The target is a nucleotidyltransferase domain-containing protein from Thermoproteota, and the sequence used may represent a single domain of it. The binding site was mostly helical, with a short loop and neighbouring strand residues along one side. The binder was a 122-residue nanobody (VHH).

Target sequence: MRYYRLDWREREALMEKLRDRVSADGGIVFAYVHGGFLRREFFRDVDVAVWIRDEGEAFQYAVDFSVRLEEELGLPVDVQVLNEAPLPFKFHVFTGGRLIFSRDEELRLRILEGAVKEYLDFKFLTSLIARLA

Starting nanobody sequence: QVQLVESGGGVVQAGGSLRLSCAASGSTDNILVMAWYRQAPGNVRRLVAAIQTSDNKPNYEDSVRGRFTISRDNAENTVSLQMNSLKPEDTAIYYCNVLQSNSRTGTLEPSWGQGTQVTVSS

Computed backbone of the complex, before any changes:
């Protein structure tokens, strides 16, 4: 697997390109970038987590959209669908990721709130959420 | 950047009551959850009660359910914790907490108050 190294200006330019491509797809409600691209000097791909209108299209977004984005951006892109993702993954994205696009902020905030509530309910059974704090 | 100001702590006899209050000011956009945590000496900070800002639905740790009530005033961005039937084991520093979606990055971020001491004597 190849490693990539981009400075902050290059990463911001890539983020804008990614925003343009993701926002052009009417089936995507919002998207986050997350993972090593945001934090590491060297990274293997760009992780993009999307919330889609029609969950039945999850495979097409995870596979076909990933391929199209890689072709357009010139480096690997890994698209993940958030809609039915496991709670730990959603929480990872929401607390460590960066929002690049949203067409429905009211829905996004409701989804974030729901994920937090679900996480808190789980932690109340086993006690404190030290990492969230 | 949000500022949290807690009040209402103090010393009370077992079986007594206290009401804690926390006012949020400053950058209060997109506050999703307001909560109270507590920390007894030598222990980690633990969640006591939380309330969702969209519908004011509360959630409680089992040990305080039925004794504590969390509530929120939408107009004032104030969260309160009514604490009844207090026990010595409720003695702790109580911290106000908000969880907010950062308006620039969309990232969920916590903010904390300075804490208010609650002491329950036998």
């Amino acid at each position: 697997m190849r490693y990539y190294r981009l400075d902050w200006r290059e990463r911001e330019a890539l983020m804008e390109k990614l925003r343009d491509r993701v926002s052009a797809d009417g089936g995507i409600v919002f998207a986050y970038v997350h993972g090593g691209f945001l934090r590491r000097e060297f990274f293997r791909d760009v992780d993009v987590a999307v919330w889609i209108r029609d969950e039945g299209e999850a495979f097409q977004y995870a596979v076909d959209f990933s391929v199209r984005l890689e072709e357009e951006l010139g480096l690997p892109v890994d698209v993940q669908v958030l809609n039915e993702a496991p709670l730990p993954f959603k929480f990872h994205v929401f607390t460590g990721g960066r929002l690049i696009f949203s067409r429905d902020e009211e829905l996004r905030l409701r989804i974030l709130e729901g994920a937090v509530k679900e996480y808190l309910d789980f932690k109340f059974l086993t006690s404190l959420i030290a990492r969230l704090a | 950047q949000v500022q949290l100001v807690e009040s209402g702590g103090g010393v009370v006899q077992a079986g007594g009551s206290l009401r804690l209050s926390c006012a949020a000011s400053g950058s209060t956009d997109n506050i999703l959850v307001m909560a109270w945590y507590r920390q007894a000496p030598g222990n980690v900070r633990r969640l006591v009660a939380a309330i969702q800002t969209s519908d004011n639905k509360p959630n409680y740790e089992d040990s305080v359910r039925g004794r504590f009530t969390i509530s929120r005033d939408n107009a004032e961005n104030t969260v309160s914790l009514q604490m009844n039937s207090l026990k010595p084991e409720d003695t702790a520093i109580y911290y106000c907490n908000v969880l907010q979606s950062n308006s620039r990055t969309g990232t969920l971020e916590p903010s904390w108050g300075q804490g208010t001491q609650v002491t329950v004597s036998s």

Residues are numbered sequentially along each chain, without an antibody numbering scheme. All structures and all effects on binding were computed, and none was measured.

In the starting model, the nanobody's CDR3 made backbone hydrogen bonds with target Y32, F94, L99 and R108. CDR1, CDR2 and framework residues lay along the helical surface running from target L109 to F124. Each variant was built on the best design so far and compared with it.

The first variant combined T53→K in CDR2 with L108→F in CDR3, and was predicted to hinder binding severely. Binder T53 had only grazed target E113, whereas binder L108 had shared a backbone hydrogen bond with target F94 and packed against F94, T95 and V116. The variant could not be placed reliably on the target. A rigid ring may have fitted poorly where leucine had sat, but its effect could not be separated from that of the lysine. Neither replacement was kept.

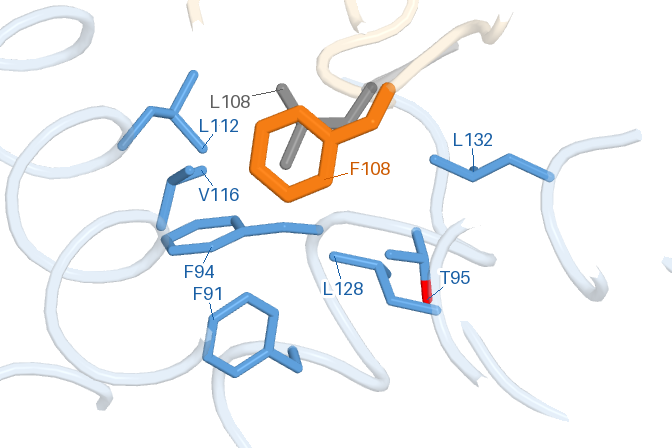
Binder L108→F near target F94, T95, L112 and V116, with the old side chain in gray, the new one in orange and target residues in blue. Only one of the repeated predictions is pictured each time, with dashes for its possible hydrogen bonds; the description keeps to bonds found in a majority of the models.

After A50→M in CDR2 and S101→H in CDR3, predicted affinity was reduced. Binder M50 packed against target L120 and F124, where alanine had scarcely reached L120. Binder H101 lay against target L109 but lacked the serine's hydrogen bond to target R108. Binder T107 gained some packing, while CDR1 lost its contacts with target L109, L112 and V116. The losses apparently outweighed the gains, and the pair was dropped.

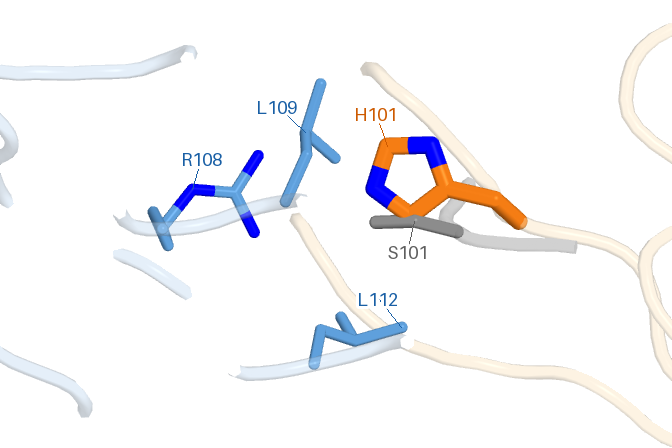
Binder S101→H beside target R108, L109 and L112.

When the binder carried L32→T in CDR1 together with L108→F, its computed affinity fell sharply. Binder L32 had rested on target L109 and L112, a nonpolar patch that a shorter, more polar threonine would cover less well. No credible bound arrangement emerged, so there were no new contacts to inspect. The shared L108→F suggested a common cause with the first variant, and the starting design was retained.

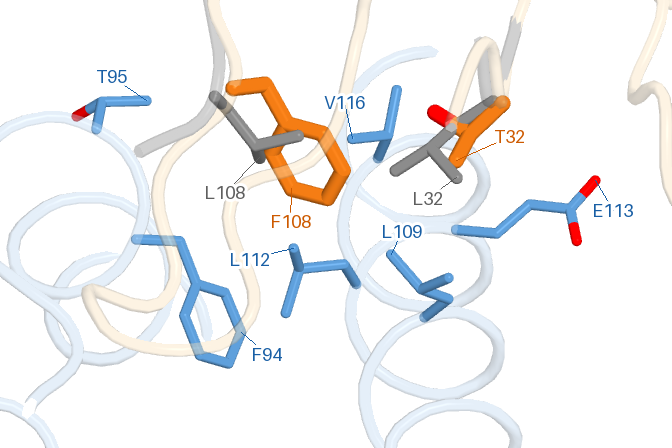
Binder L32→T and L108→F, laid onto the earlier design's pose, with target F94, T95, L109, L112 and V116.

The pairing of N59→F in CDR2 with T105→W in CDR3 was modelled as strongly destabilizing for binding. Binder N59 had packed against target F124, and binder T105 had paired backbone to backbone with target L99. The model did not settle on a dependable complex. Tryptophan may have disturbed that pairing, which requires close approach of the two chains, although either large ring could have been responsible. Both were discarded.

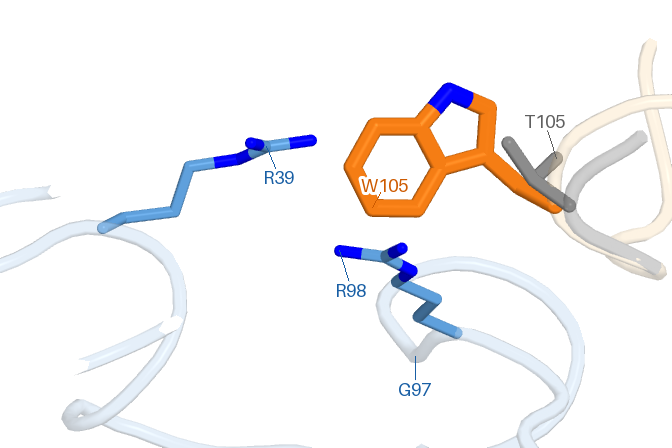
Binder T105→W near target R39, G97 and R98.

For this binder, V33→F in CDR1 with N102→S in CDR3 was predicted to help binding. Binder V33 had touched only target V116, but F33 spread across E113, V116, K117 and L120. An aromatic ring suits such a surface because it can cover both aliphatic residues and the carbon stems of charged ones. Binder T107 gained packing on target F94 and G97 while losing its hydrogen bond to the G97 backbone. Position 102 made no lasting contact as either residue, making F33 the likelier source of the gain, though it was not tested alone. The variant became the best design so far.

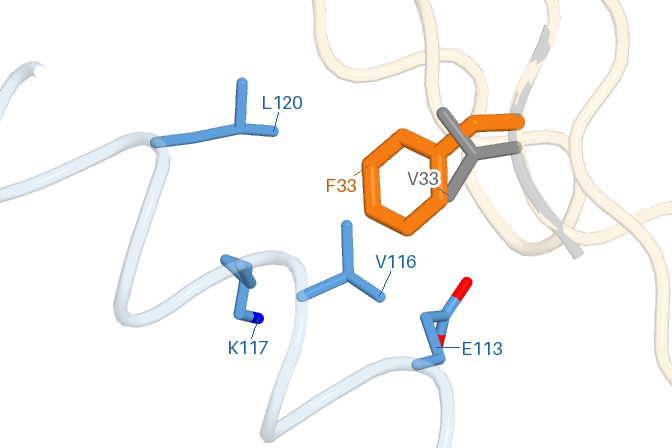
Binder V33→F against target E113, V116, K117 and L120.

Computed affinity after S101→G alone was greatly reduced. The serine had hydrogen-bonded to target R108, whereas glycine lost that bond and merely brushed target L112. Removing the hydroxyl probably cost a polar anchor, and glycine may also have loosened CDR3. Serine was retained.

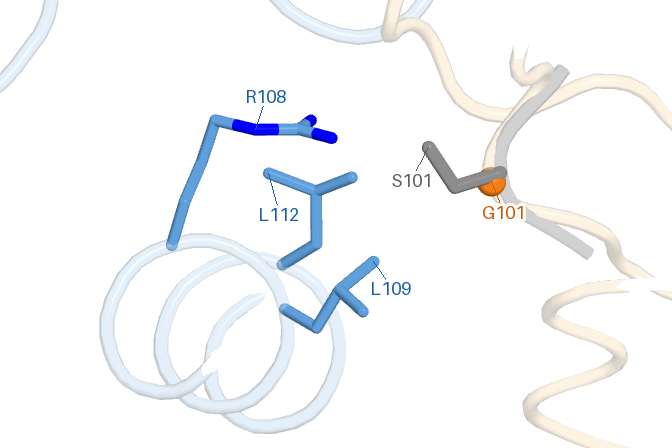
Binder S101→G with target R108, L109 and L112.

With F33→I and, at the base of CDR3, N97→G, the binder's expected affinity fell steeply. Binder I33 reached only target V116, giving up the ring's contacts with E113, K117 and L120. Binder N97 had lain just within reach of target I129, and glycine made no persistent contact. New packing elsewhere, on target F122 and A133, did not compensate. The result was consistent with a need for a broad side chain at position 33, although the glycine might also have altered the loop. Neither replacement was carried forward.

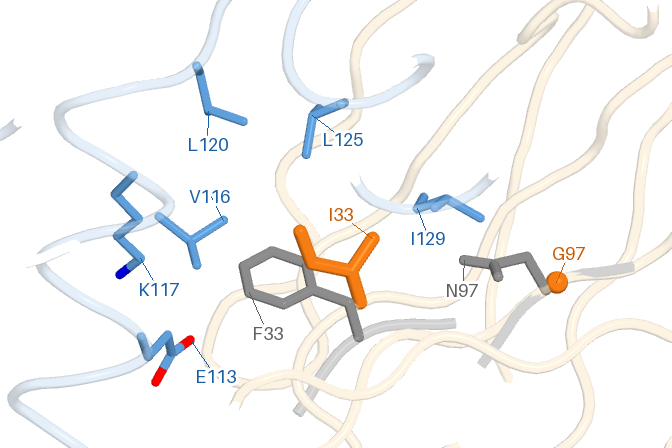
Binder F33→I and N97→G with target E113, V116, K117, L120, L125 and I129.

The single replacement S101→Y was computed to be stabilizing for binding. Tyrosine preserved the hydrogen bond to target R108 and added packing on target L109. Elsewhere, binder L47 and A50 gained packing on target L120 and F124, respectively, and binder N59 formed a hydrogen bond to target D121. Binder N30 and L32 lost packing, and binder S54 lost its bond to target E113. Of the replacements tried at position 101, only tyrosine supplied both the bond to R108 and nonpolar cover, which plausibly explained its advantage. This became the best design so far.

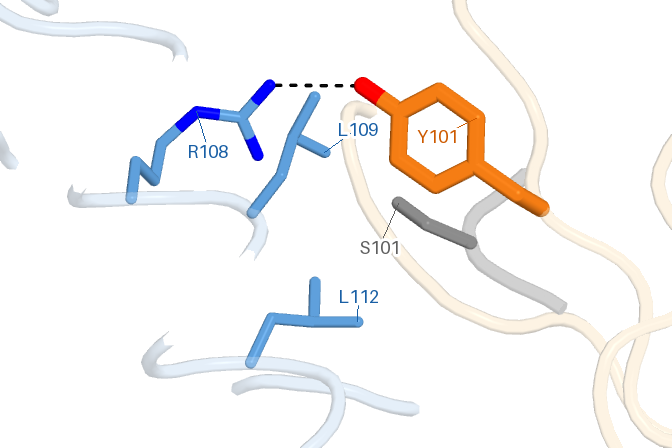
Binder S101→Y alongside target R108, L109 and L112.

Together, L32→H and N59→V were predicted to hinder binding considerably. Binder L32, by then only skimming target E113, gave way to a histidine that hydrogen-bonded to target H92. Binder V59 still packed on target F124, but its nonpolar side chain could not keep the bond to D121. The nanobody shifted, gaining a salt bridge between its D62 and target K123 while losing packing on target E113, L120 and F124. The new polar contacts seemingly did not make up for this displacement, and the pair was rejected.

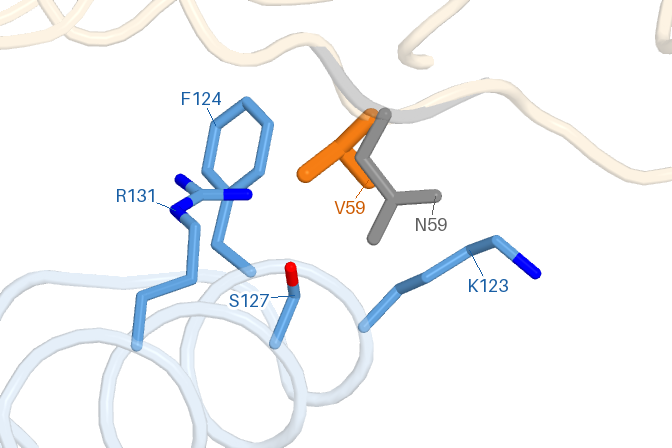
Binder N59→V, with the old binder laid onto the new pose, near target K123, F124, S127 and R131.

Predicted affinity after T107→S in CDR3 was essentially unchanged. Binder T107 had packed against target Y32, F94, T95 and G97. Serine, one methyl group smaller, kept the packing on T95 and hydrogen-bonded to the G97 backbone. The exchange of packing for a hydrogen bond appeared roughly even, and the best design so far kept its threonine.

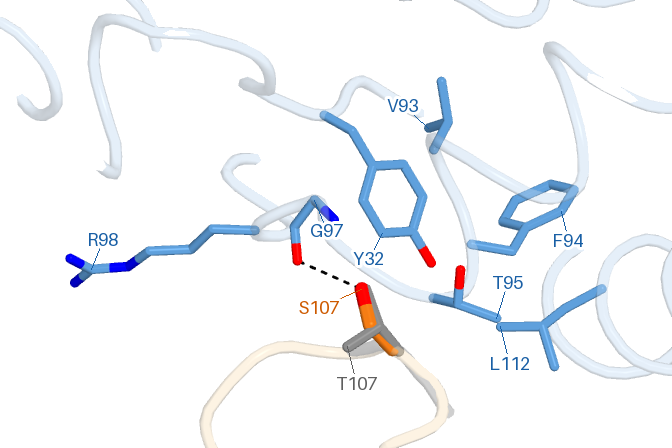
Binder T107→S among target Y32, F94, T95 and G97.

When T105→I was combined with L108→F, modelled affinity dropped sharply. Both original residues had made backbone hydrogen bonds, binder T105 with target L99 and binder L108 with target F94, and the leucine had also packed on target L112 and V116. No trustworthy complex was obtained. L108→F had now given this result with different partners, strengthening the suspicion that the ring did not fit, although it was never isolated. Both replacements were set aside.

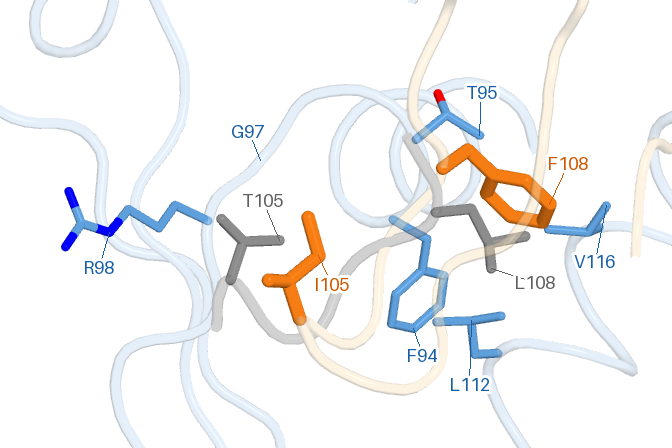
Binder T105→I and L108→F near target F94, T95, G97, R98, L112 and V116.

The combination of A35→M in CDR1 with T107→S was predicted to stabilize binding. Binder A35 had made no consistent contact, whereas the longer, flexible methionine reached target L120. Binder S107 again exchanged the threonine's packing for a hydrogen bond to the backbone of target G97. Because T107→S alone had been about neutral in the same background, the gain was most reasonably assigned to the methionine's hydrophobic contact. Both replacements entered the best design so far.

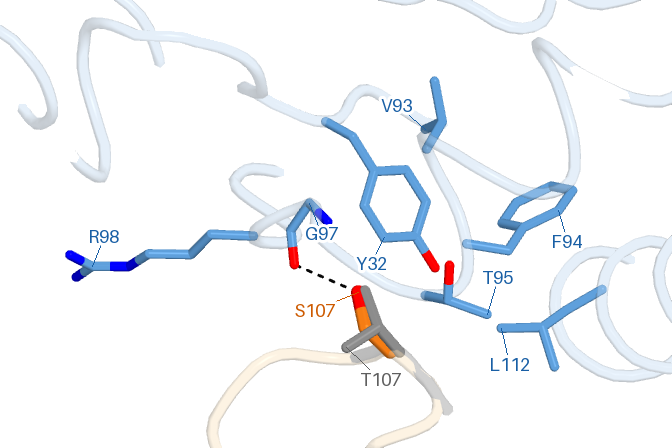
Binder T107→S beside target Y32, F94, T95 and G97.

For this binder, G106→R in CDR3 was expected to hinder binding greatly. The glycine's backbone had hydrogen-bonded to target Y32 and R108, and with arginine the model found no convincing placement. Glycine permits tight turns and close approach, so a long side chain probably disrupted this geometry, and it would also have brought positive charge near target R108. Glycine was kept.

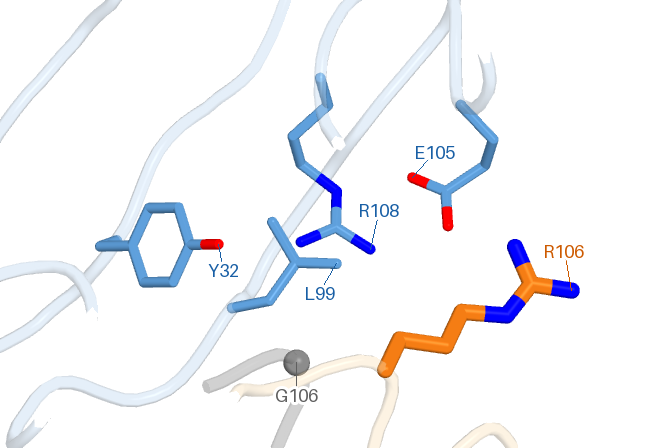
Binder G106→R near target Y32, L99, E105 and R108.

After N59→K and S107→P, predicted affinity was much reduced. Binder N59 had bonded to target D121 and packed on F124, while binder S107 had bonded to the target G97 backbone. The bound position became uncertain. Proline lacks both a hydroxyl and a backbone NH and could have distorted the loop, but a contribution from the lysine could not be excluded. Neither was adopted.

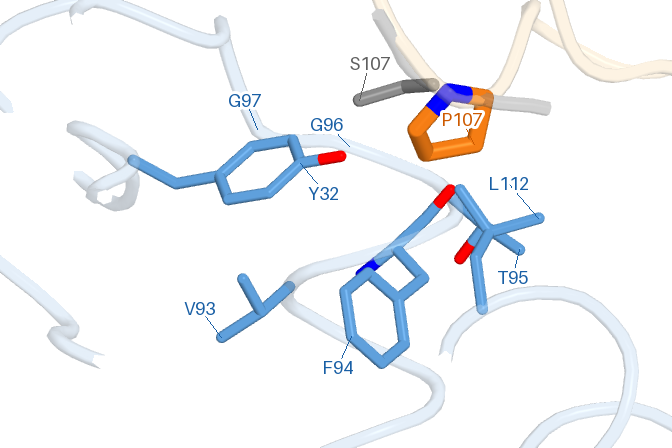
Binder S107→P, laid onto the earlier design's pose, with target Y32, F94, T95 and G97.

When the binder carried M35→Y and S107→D, its computed affinity fell a long way. These replaced the methionine on target L120 and the serine bonded to target G97, and no well-defined complex resulted. Tyrosine may have been too rigid for the methionine's space, and aspartate, ordinarily unable to donate a side-chain hydrogen bond, would be a poor partner for a backbone carbonyl. The effects were not separable, and the pair was dropped.

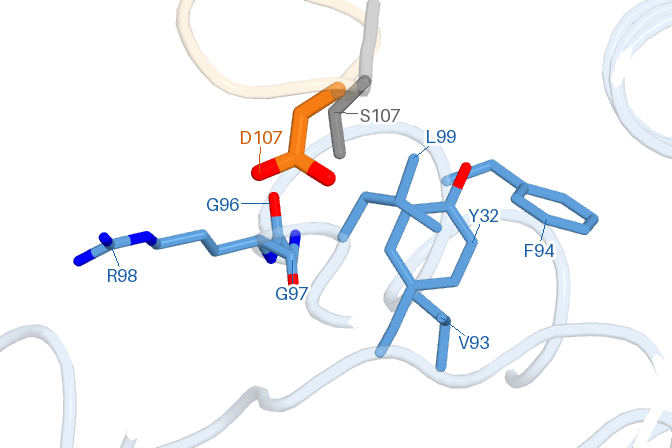
Binder S107→D, laid onto the earlier design's pose, near target Y32, F94, G97 and R98.

On its own, S107→F was modelled as strongly destabilizing for binding. It removed the small hydroxyl-bearing residue bonded to the target G97 backbone and left no reliable docking arrangement. Since serine and threonine were both accommodated, the position probably required a small polar side chain. The replacement was not kept.

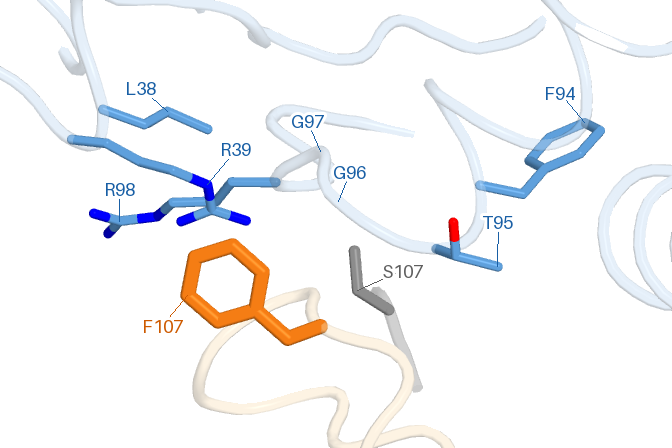
Binder S107→F near target F94, T95, G96, G97 and R98.

The best design overall carried V33→F, A35→M, S101→Y, N102→S and T107→S. It was predicted to bind far better than the starting nanobody, and its interface was modelled with confidence.

Final nanobody sequence: QVQLVESGGGVVQAGGSLRLSCAASGSTDNILFMMWYRQAPGNVRRLVAAIQTSDNKPNYEDSVRGRFTISRDNAENTVSLQMNSLKPEDTAIYYCNVLQYSSRTGSLEPSWGQGTQVTVSS

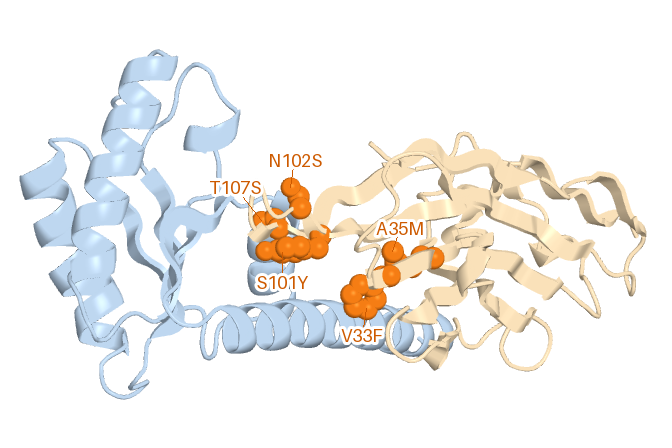
The whole final complex, with the target in pale blue, the binder in pale orange and side chains that differ from the start as orange spheres.

The predictions favored a binder that covered the target's helical face with hydrophobic side chains while fitting CDR3 closely against the neighbouring loop and strands. On the helical face, they favored a broad aromatic at binder position 33 over target E113, V116, K117 and L120, and a flexible nonpolar residue at 35 reaching L120. Tyrosine at binder position 101 combined a hydrogen bond to target R108 with packing on L109 and L112. Binder N59 bonded to target D121 and joined binder L47, A50 and E61 around target F124.

In CDR3, the predictions favored retaining binder T105, G106 and L108, whose backbones bonded to target L99, to Y32 and R108, and to F94, respectively, with serine or threonine at binder position 107 beside target G97. The clearest replacements to avoid, each tested alone, were glycine at 101, arginine at 106 and phenylalanine at 107. Phenylalanine at 108, larger residues at 105, proline or aspartate at 107 and replacements of binder L32 or N59 were also disfavored, although that evidence came only from paired changes.